The target is a MIP18 family-like domain-containing protein from Chloroflexota: MKTQLKERKMDEQKVIQALSQVEHPEIGSTLVDLGMVKDIQVEGDHVSLKLVLPMLGIPPAIRDYMINSLQQAVADQGVKVQVALAEMTPQERQRFFMMEQQNWKG

The starting binder is a nanobody, numbered sequentially along its chain: QVQLVESGGGVVQPGRSLRLSCAASGSISSIIFLGWYRQAPGKQRELVASIFTGVSKTNYADSVKGRFTISRDNSKNTMYLQMNSLKPEDTAVYYCYALLYRGFSSRSYSFDDYWGQGTQVTVSS

Folding the sequences together gives this model.
């Protein structure tokens, strides 16, 4: 009983850890720290999450890169990532922009 | 105010190589993403290879991994696509794409994009 629960909790933790390490392509920070990845839910071989954008009109090149990076981060664990798009609140956007200014690499 | 000019396309036999070039000119200091896309007859345009300029991260479509290599020469403002082991399925018009970051204000997050005119690659036996 406890061993099976511990193993499921460790598998979920590995998935969350991998997703939490995914970095923005032009900002020297992780997507989680930028507030861009939220609500990670691991269910078997699927993970659902929200990709939270400073604006919904962000270029497809950037959006698609981030989605692919999240999938690649957990591909070796046999997990498929399902992404729901969301827009940042004004407060989240302000924090995101401050972090962008401090960490911009591009 | 960015111009992209592709070159290097042509007709080749399967298994051969081609190198595409994309020369960028104009206000190019703001480019954050460069990509090669292709469109075969009757199909949607698809990303083939890309590079984010700030962190130099590259990405490839699964269908070209191990065969195609994207690179840049910053001194010439030119991006390249080395295409090895070409297959008939690689036949398409290849387009150069640039995404520029224009900046951030309290209410806007601005980008501009530009496309080249395309160069034809035909792989046939």
């Amino acid at each position: 009983m406890k061993t099976q629960l511990k193993e499921r909790k460790m598998d979920e933790q590995k998935v969350i850890q991998a997703l939490s390490q995914v970095e923005h392509p032009e900002i020297g920070s992780t997507l989680v720290d930028l507030g861009m990845v939220k609500d990670i839910q691991v269910e078997g071989d699927h993970v659902s999450l929200k990709l939270v954008l400073p604006m919904l009109g962000i270029p497809p090149a950037i959006r698609d890169y981030m989605i692919n990076s999240l999938q690649q981060a957990v591909a070796d664990q046999g997990v498929k990532v399902q992404v729901a798009l969301a827009e940042m609140t004004p407060q989240e956007r302000q924090r995101f922009f401050m972090m962008e200014q401090q960490n911009w690499k591009g | 105010q960015v111009q992209l000019v592709e070159s290097g396309g042509g007709v080749v036999q399967p298994g051969r190589s081609l190198r595409l070039s994309c020369a960028a000119s104009g206000s190019i200091s703001s480019i954050i993403f460069l990509g090669w896309y292709r469109q075969a007859p009757g199909k949607q345009r698809e990303l083939v290879a890309s590079i984010f300029t700030g962190v130099s991260k590259t990405n490839y479509a699964d269908s070209v991994k191990g065969r195609f290599t994207i690179s840049r020469d910053n001194s010439k403002n030119t991006m390249y696509l080395q295409m090895n082991s070409l297959k008939p399925e690689d036949t398409a018009v290849y387009y150069c794409y640039a995404l520029l970051y224009r900046g951030f204000s309290s209410r806007s997050y601005s980008f501009d994009d530009y496309w080249g005119q395309g160069t034809q690659v035909t792989v046939s036996s």

Every structure and binding outcome here is a prediction from computed models, not a measurement.

Q: What does S to P at position 106, in the binder's CDR3, do?

A: Predicted binding is weaker than for the starting design. The serine has no steady contact with the target, yet with proline the complex cannot be modelled reliably. Proline restricts the backbone and removes its NH, which may disturb the loop.

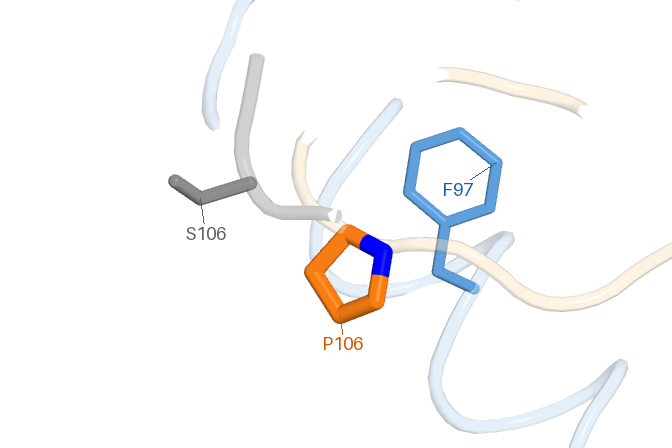
S to P at position 106 near target F97, with the old side chain gray, the new one orange and target residues blue. Throughout, dashed lines are the polar contacts of just the one model drawn; only those that persist from model to model count as bonds in the text.

Q: What about G to S at position 54 in CDR2, together with F to S at position 111 in CDR3?

A: The pair scores below the starting design. Originally, G54 hydrogen-bonds through its backbone to target E26, and F111 rests on target P59 and I62. The new pose is uncertain. Losing the ring's nonpolar surface could be costly, but the two effects cannot be separated.

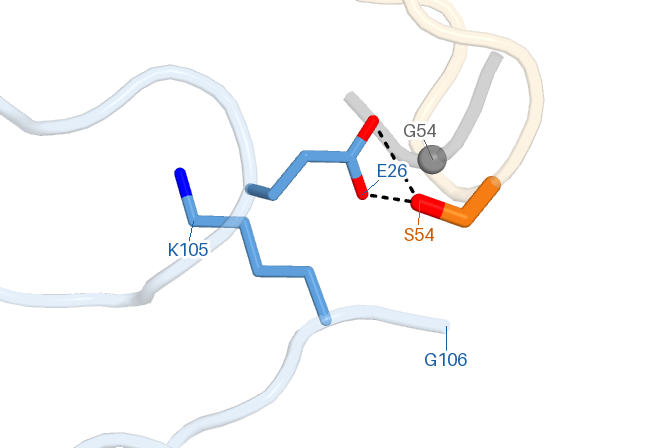
G to S at position 54, with target E26, K105 and G106.

Q: How does G to L at position 54 fare alone?

A: Computed binding goes down, and no dependable pose emerges. A branched, greasy side chain may be a poor match where the glycine backbone meets the charged target loop residue E26.

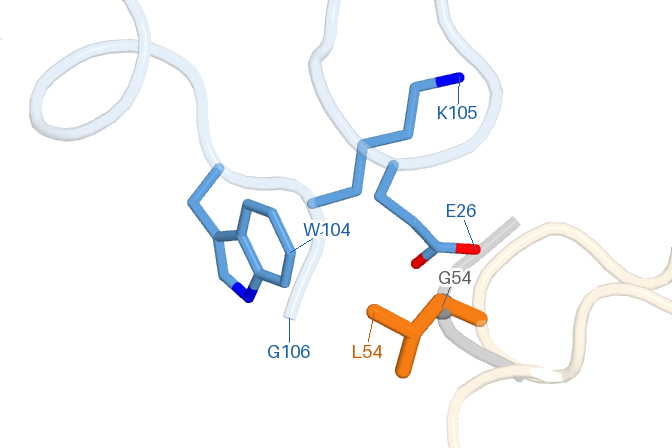
G to L at position 54, with target E26, W104, K105 and G106.

Q: What follows from I to L at position 32, in CDR1?

A: The design ranks far lower. The isoleucine lies against target E26 and W104, while the leucine version cannot be placed with confidence. The two are similarly hydrophobic, so shape may matter: leucine branches one carbon farther from the backbone.

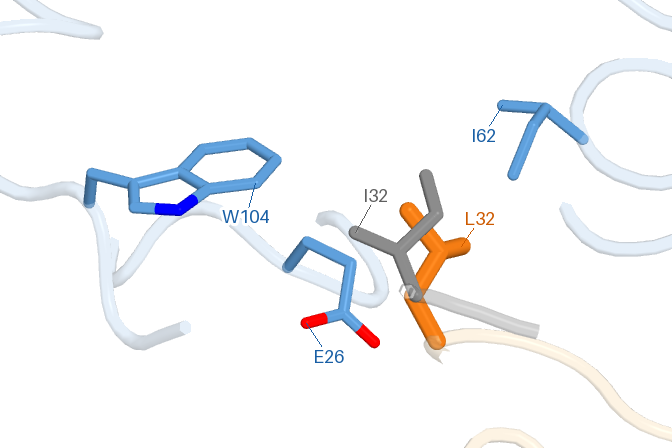
I to L at position 32, with target E26, I62 and W104.

Q: And I to T at position 32, combined with G to K at position 54?

A: Predicted binding is far stronger, and this becomes the working design. The pose shifts: T32 only grazes target E26, and K54 lies against target G106 in place of the backbone bond to E26. Binder V55 leaves target P25, and binder Y101 loses its contacts with target E100 and W104.

Threonine keeps isoleucine's early branch while adding a hydroxyl, and lysine brings positive charge toward an acidic area. Either could help, and neither can be credited alone.

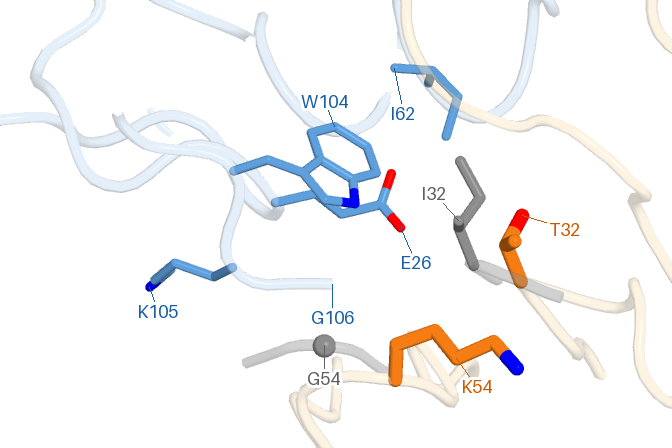
I to T at position 32 and G to K at position 54, with target E26, W104 and G106.

Q: What is the effect of F to Y at position 111?

A: The design scores about level with the working design, which stays as it is. Both rings rest on target P59, so the added hydroxyl appears to make little difference.

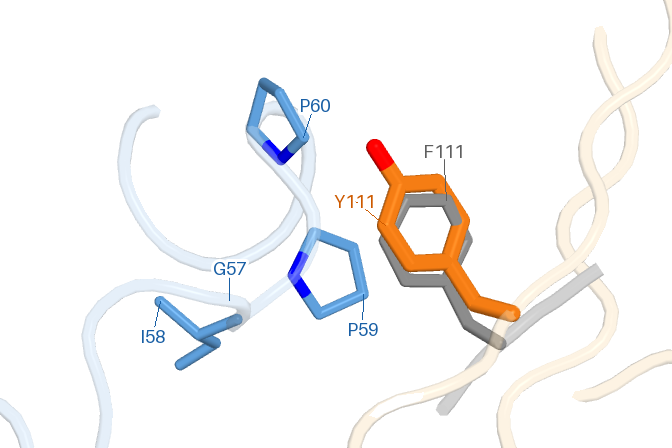
F to Y at position 111, with target residues G57 to P60.

Q: How does V to Y at position 55, in CDR2, compare?

A: It is far inferior by the score. Tyrosine keeps valine's contact with target K105 and adds a hydrogen bond to that residue's backbone. These contacts do not explain the drop, though the large ring may be awkward to accommodate.

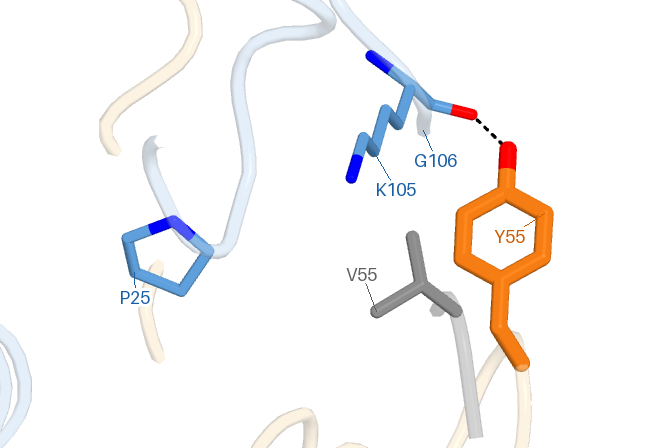
V to Y at position 55, with target P25, K105 and G106.

Q: What happens with F to S at position 52 in CDR2, plus Y to W at position 109 in CDR3?

A: Computed binding goes down sharply. F52 spans target P25, E26, I62 and Y65, whereas serine reaches only Y65. Binder F33 picks up P25, I62 and Y65, and binder K54 leaves target G106.

At position 109, tyrosine touches only target M55, while tryptophan spreads along the P54 to P59 loop and bonds to the backbone of M55 and L56. Losing the F52 ring may outweigh these additions, although the substitutions are not separated here.

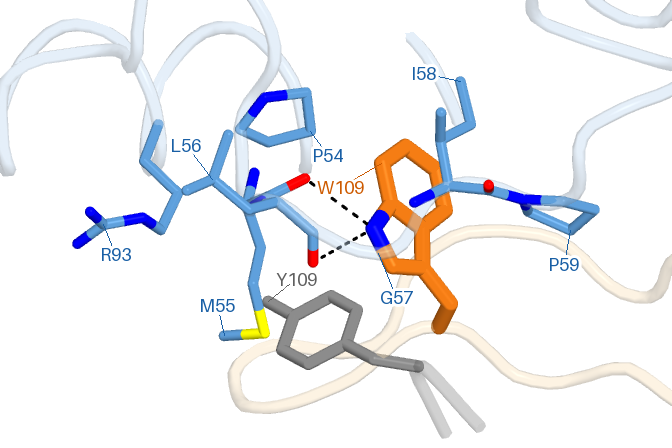
Y to W at position 109, with the target's P54 to P59 stretch and R93.

Q: What does S to G at position 105, in CDR3, bring?

A: The design ranks higher, and the glycine is carried forward. The serine's backbone hydrogen-bonds to target E100, while glycine only brushes E100 and W104. Contacts alone do not account for the gain. Glycine's flexibility may let the loop settle more comfortably beside the helix bearing E100.

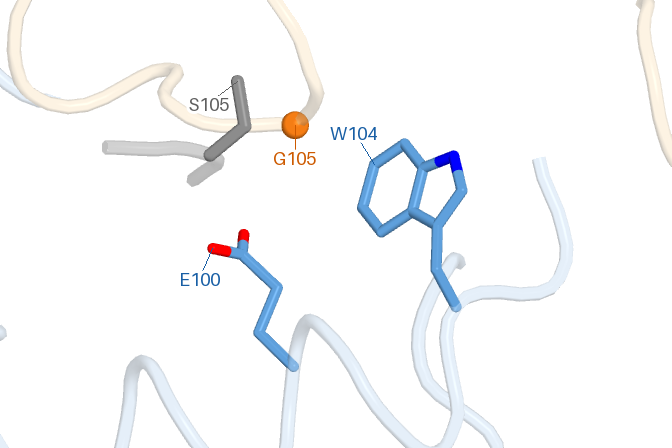
S to G at position 105, with the old binder laid onto the new pose and target E100 and W104 drawn.

Q: How about S to G at position 56, in CDR2?

A: Predicted binding is stronger, so this substitution joins the working design. Neither residue touches the target steadily. Elsewhere, binder Y109 gains contact with target P54, and binder Y60 loses a backbone hydrogen bond to target Q72. The benefit is presumably indirect, perhaps from an easier turn in CDR2.

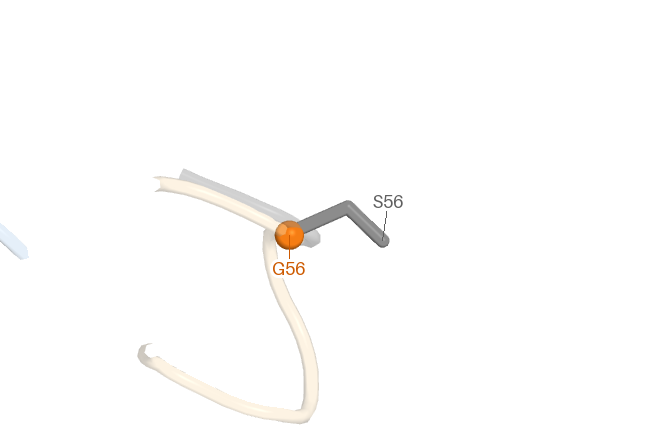
S to G at position 56, with no target residue close enough to be drawn.

Q: What comes of Y to R at position 97, at the base of CDR3?

A: The design scores far below the working design. Tyrosine sits against the target helix residue A61, which arginine hardly reaches, and the pose shifts. Binder Y101 trades its hydrogen bond to target E26 for one to E100, and binder Y109 bonds to target H24. Binder V55 loses target K105, and binder S106 loses its backbone bond to E100. A flexible, charged side chain probably supports this nonpolar spot less well than a ring.

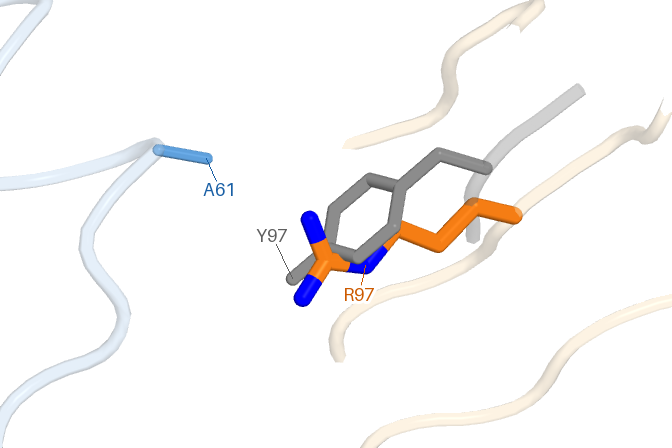
Y to R at position 97, with target A61.

Q: What does K to E at position 54 do?

A: Predicted binding is much weaker. Both side chains touch target G106, but binder T32 and Y101 lose the hydrogen bonds they make to target E26 in the working design. Y101 also moves from target W104 to P59 and I62, while binder F104 gains a backbone bond to target E100. Repulsion from E26, or from the target's chain end at G106, is a plausible cause.

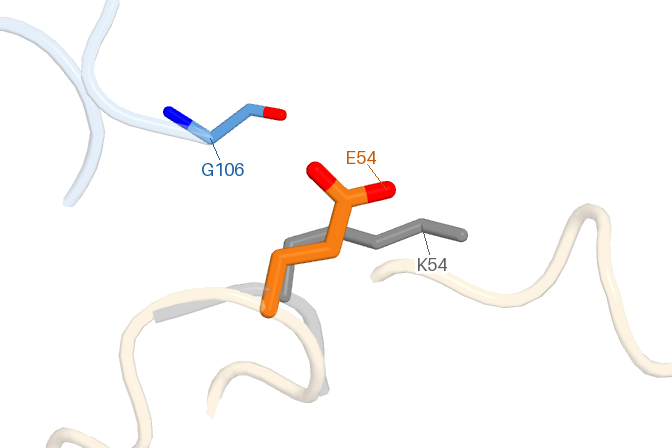
K to E at position 54, with target G106.

Q: Where does F to L at position 111 land?

A: It ranks much lower. Leucine still meets target P59, but binder T32 and Y101 lose their bonds to target E26, and binder F104 leaves target Q101. New contacts, including binder K57 with target P25, do not compensate. A flat ring against the proline may help hold the wider interface in place.

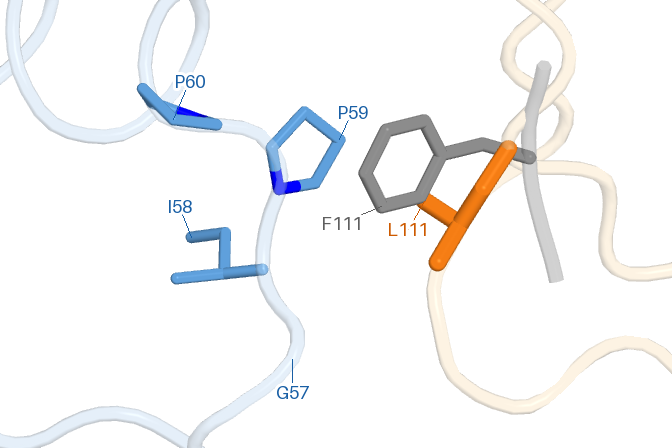
F to L at position 111, with target residues G57 to P60.

Q: And F to V at position 111?

A: Computed binding goes down. Valine also keeps the contact with target P59, and binder K57 again reaches target P25. However, binder T32 loses its bond to target E26, binder R107 loses its bond to the target F97 backbone, and binder F104 leaves target Q101. With tyrosine tolerated and both aliphatic residues falling short, the position seems to favor an aromatic ring.

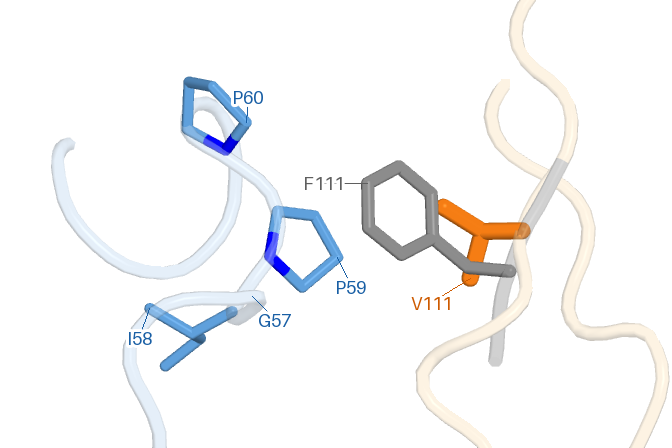
F to V at position 111, with target residues G57 to P60.

Q: What is the result of V to G at position 55?

A: The design is inferior by the score. Glycine gives up valine's contact with target K105. Binder T32 loses its bond to target E26 and binder R107 comes away from target F97, although binder Y101 gains target P59. Taken with the tyrosine result, this suggests that a compact side chain suits the spot.

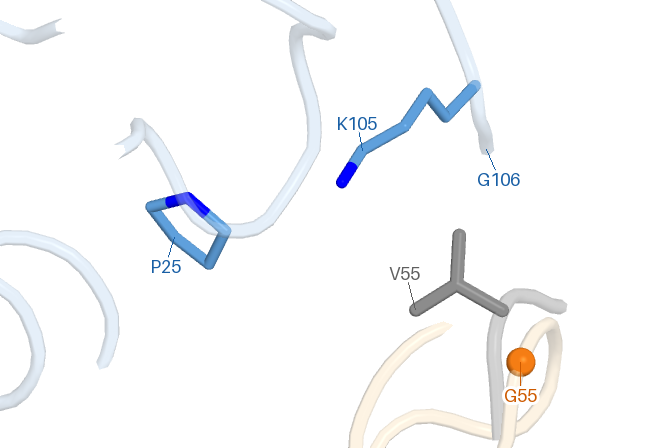
V to G at position 55, with target P25, K105 and G106.

Q: How do F to V at position 52 and Y to L at position 101, in CDR3, fare together?

A: Predicted binding is far weaker, and the model finds no trustworthy pose. F52 normally bridges the target's P25 and E26 loop and the helix bearing I62 and Y65. Binder Y101 bonds to E26 and leans on target W104. Both replacements lack a ring, and leucine has no hydroxyl to offer, but the share due to each is unknown.

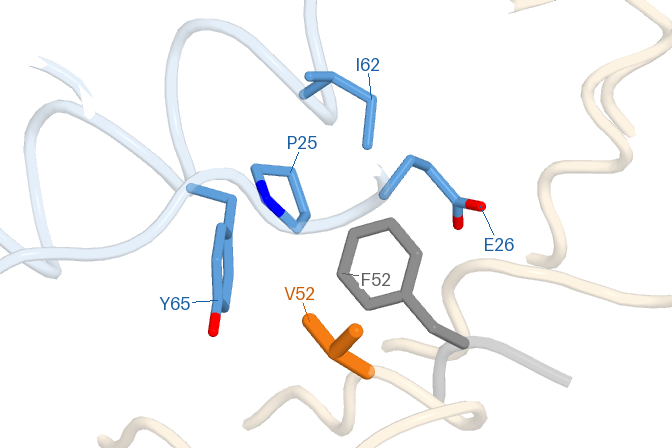
F to V at position 52, with target P25, E26, I62 and Y65.

Q: What about F to L at position 52 with Y to A at position 109?

A: This pair scores far below the working design, and its placement is uncertain. Besides the ring at position 52, it removes the tyrosine that covers target P54, M55, I58 and P59. Alanine is probably too small for that nonpolar loop, though its own effect is not isolated.

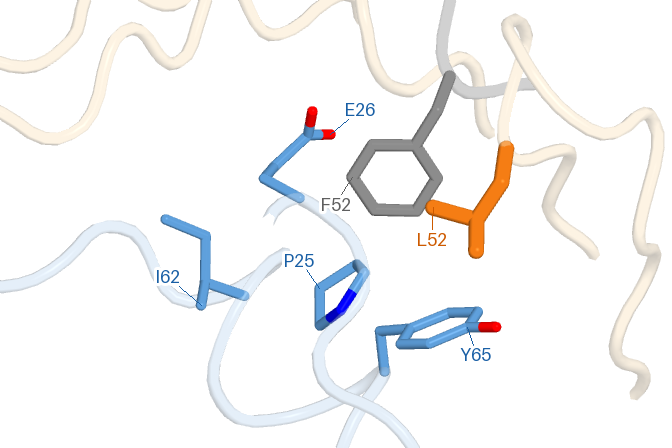
F to L at position 52 in the paired design, with target P25, E26, I62 and Y65.

Q: What does F to L at position 52 do by itself?

A: Computed binding goes down steeply, again without a reliable pose. This substitution is therefore enough to cause a large loss. Hydrophobicity alone seems insufficient, and spanning target P25, E26, I62 and Y65 probably takes a broad, flat ring.

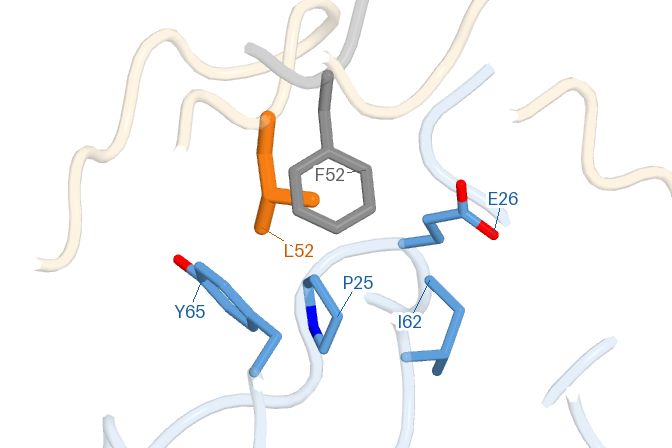
F to L at position 52 alone, with target P25, E26, I62 and Y65.

Q: How does S to N at position 106 compare?

A: It ranks about the same, and the serine stays. In the working design, serine bonds to target E100 through both backbone and side chain, whereas asparagine makes only faint contact. Binder F104 also leaves target Q101 and W104, and binder R107 loses its bond to the target F97 backbone. The unchanged result suggests these particular contacts are dispensable.

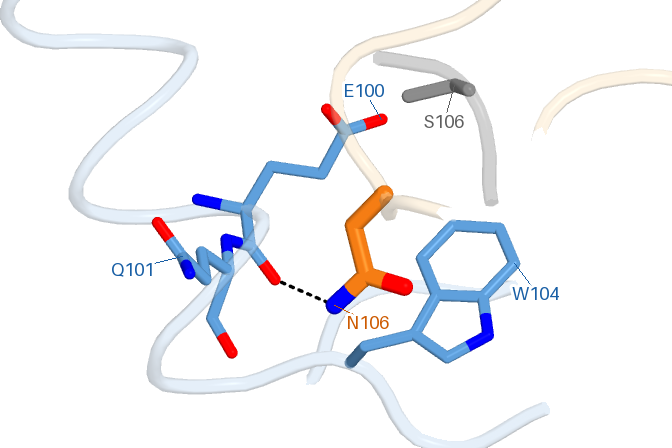
S to N at position 106, with the old binder laid onto the new pose and target E100, Q101 and W104 drawn.

The best design overall carries I to T at position 32, G to K at position 54, S to G at position 56 and S to G at position 105. It ranks far higher than the start, and its interface is predicted with confidence: QVQLVESGGGVVQPGRSLRLSCAASGSISSITFLGWYRQAPGKQRELVASIFTKVGKTNYADSVKGRFTISRDNSKNTMYLQMNSLKPEDTAVYYCYALLYRGFGSRSYSFDDYWGQGTQVTVSS

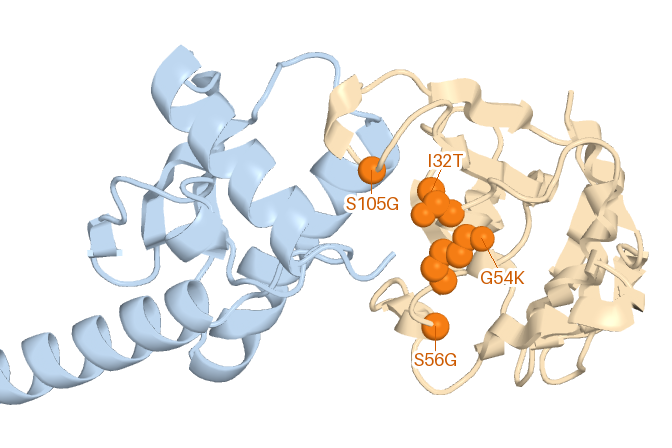
The whole final complex, with the target pale blue, the binder pale orange and the side chains that differ from the start as orange spheres.

For this target, the predictions favor aromatic rings on its nonpolar surfaces: binder F52 across target P25, E26, I62 and Y65, binder Y97 on target A61, and phenylalanine or tyrosine at binder position 111 on target P59. Binder Y109 covers the neighboring target loop, though it is never changed alone.

Around target E26, they favor hydrogen-bond donors, supplied by binder T32 and Y101, and several lower-ranking designs lose one or both of these bonds. Nearby, binder position 54 does best with lysine, introduced alongside T32, and position 55 with a compact valine against target K105. Glycine is favored at binder positions 56 and 105, and either serine or asparagine serves at 106.

The predictions disfavor giving up the rings at binder positions 52, 97 and 111, as well as leucine at 32, glutamate at 54, tyrosine or glycine at 55, and proline at 106.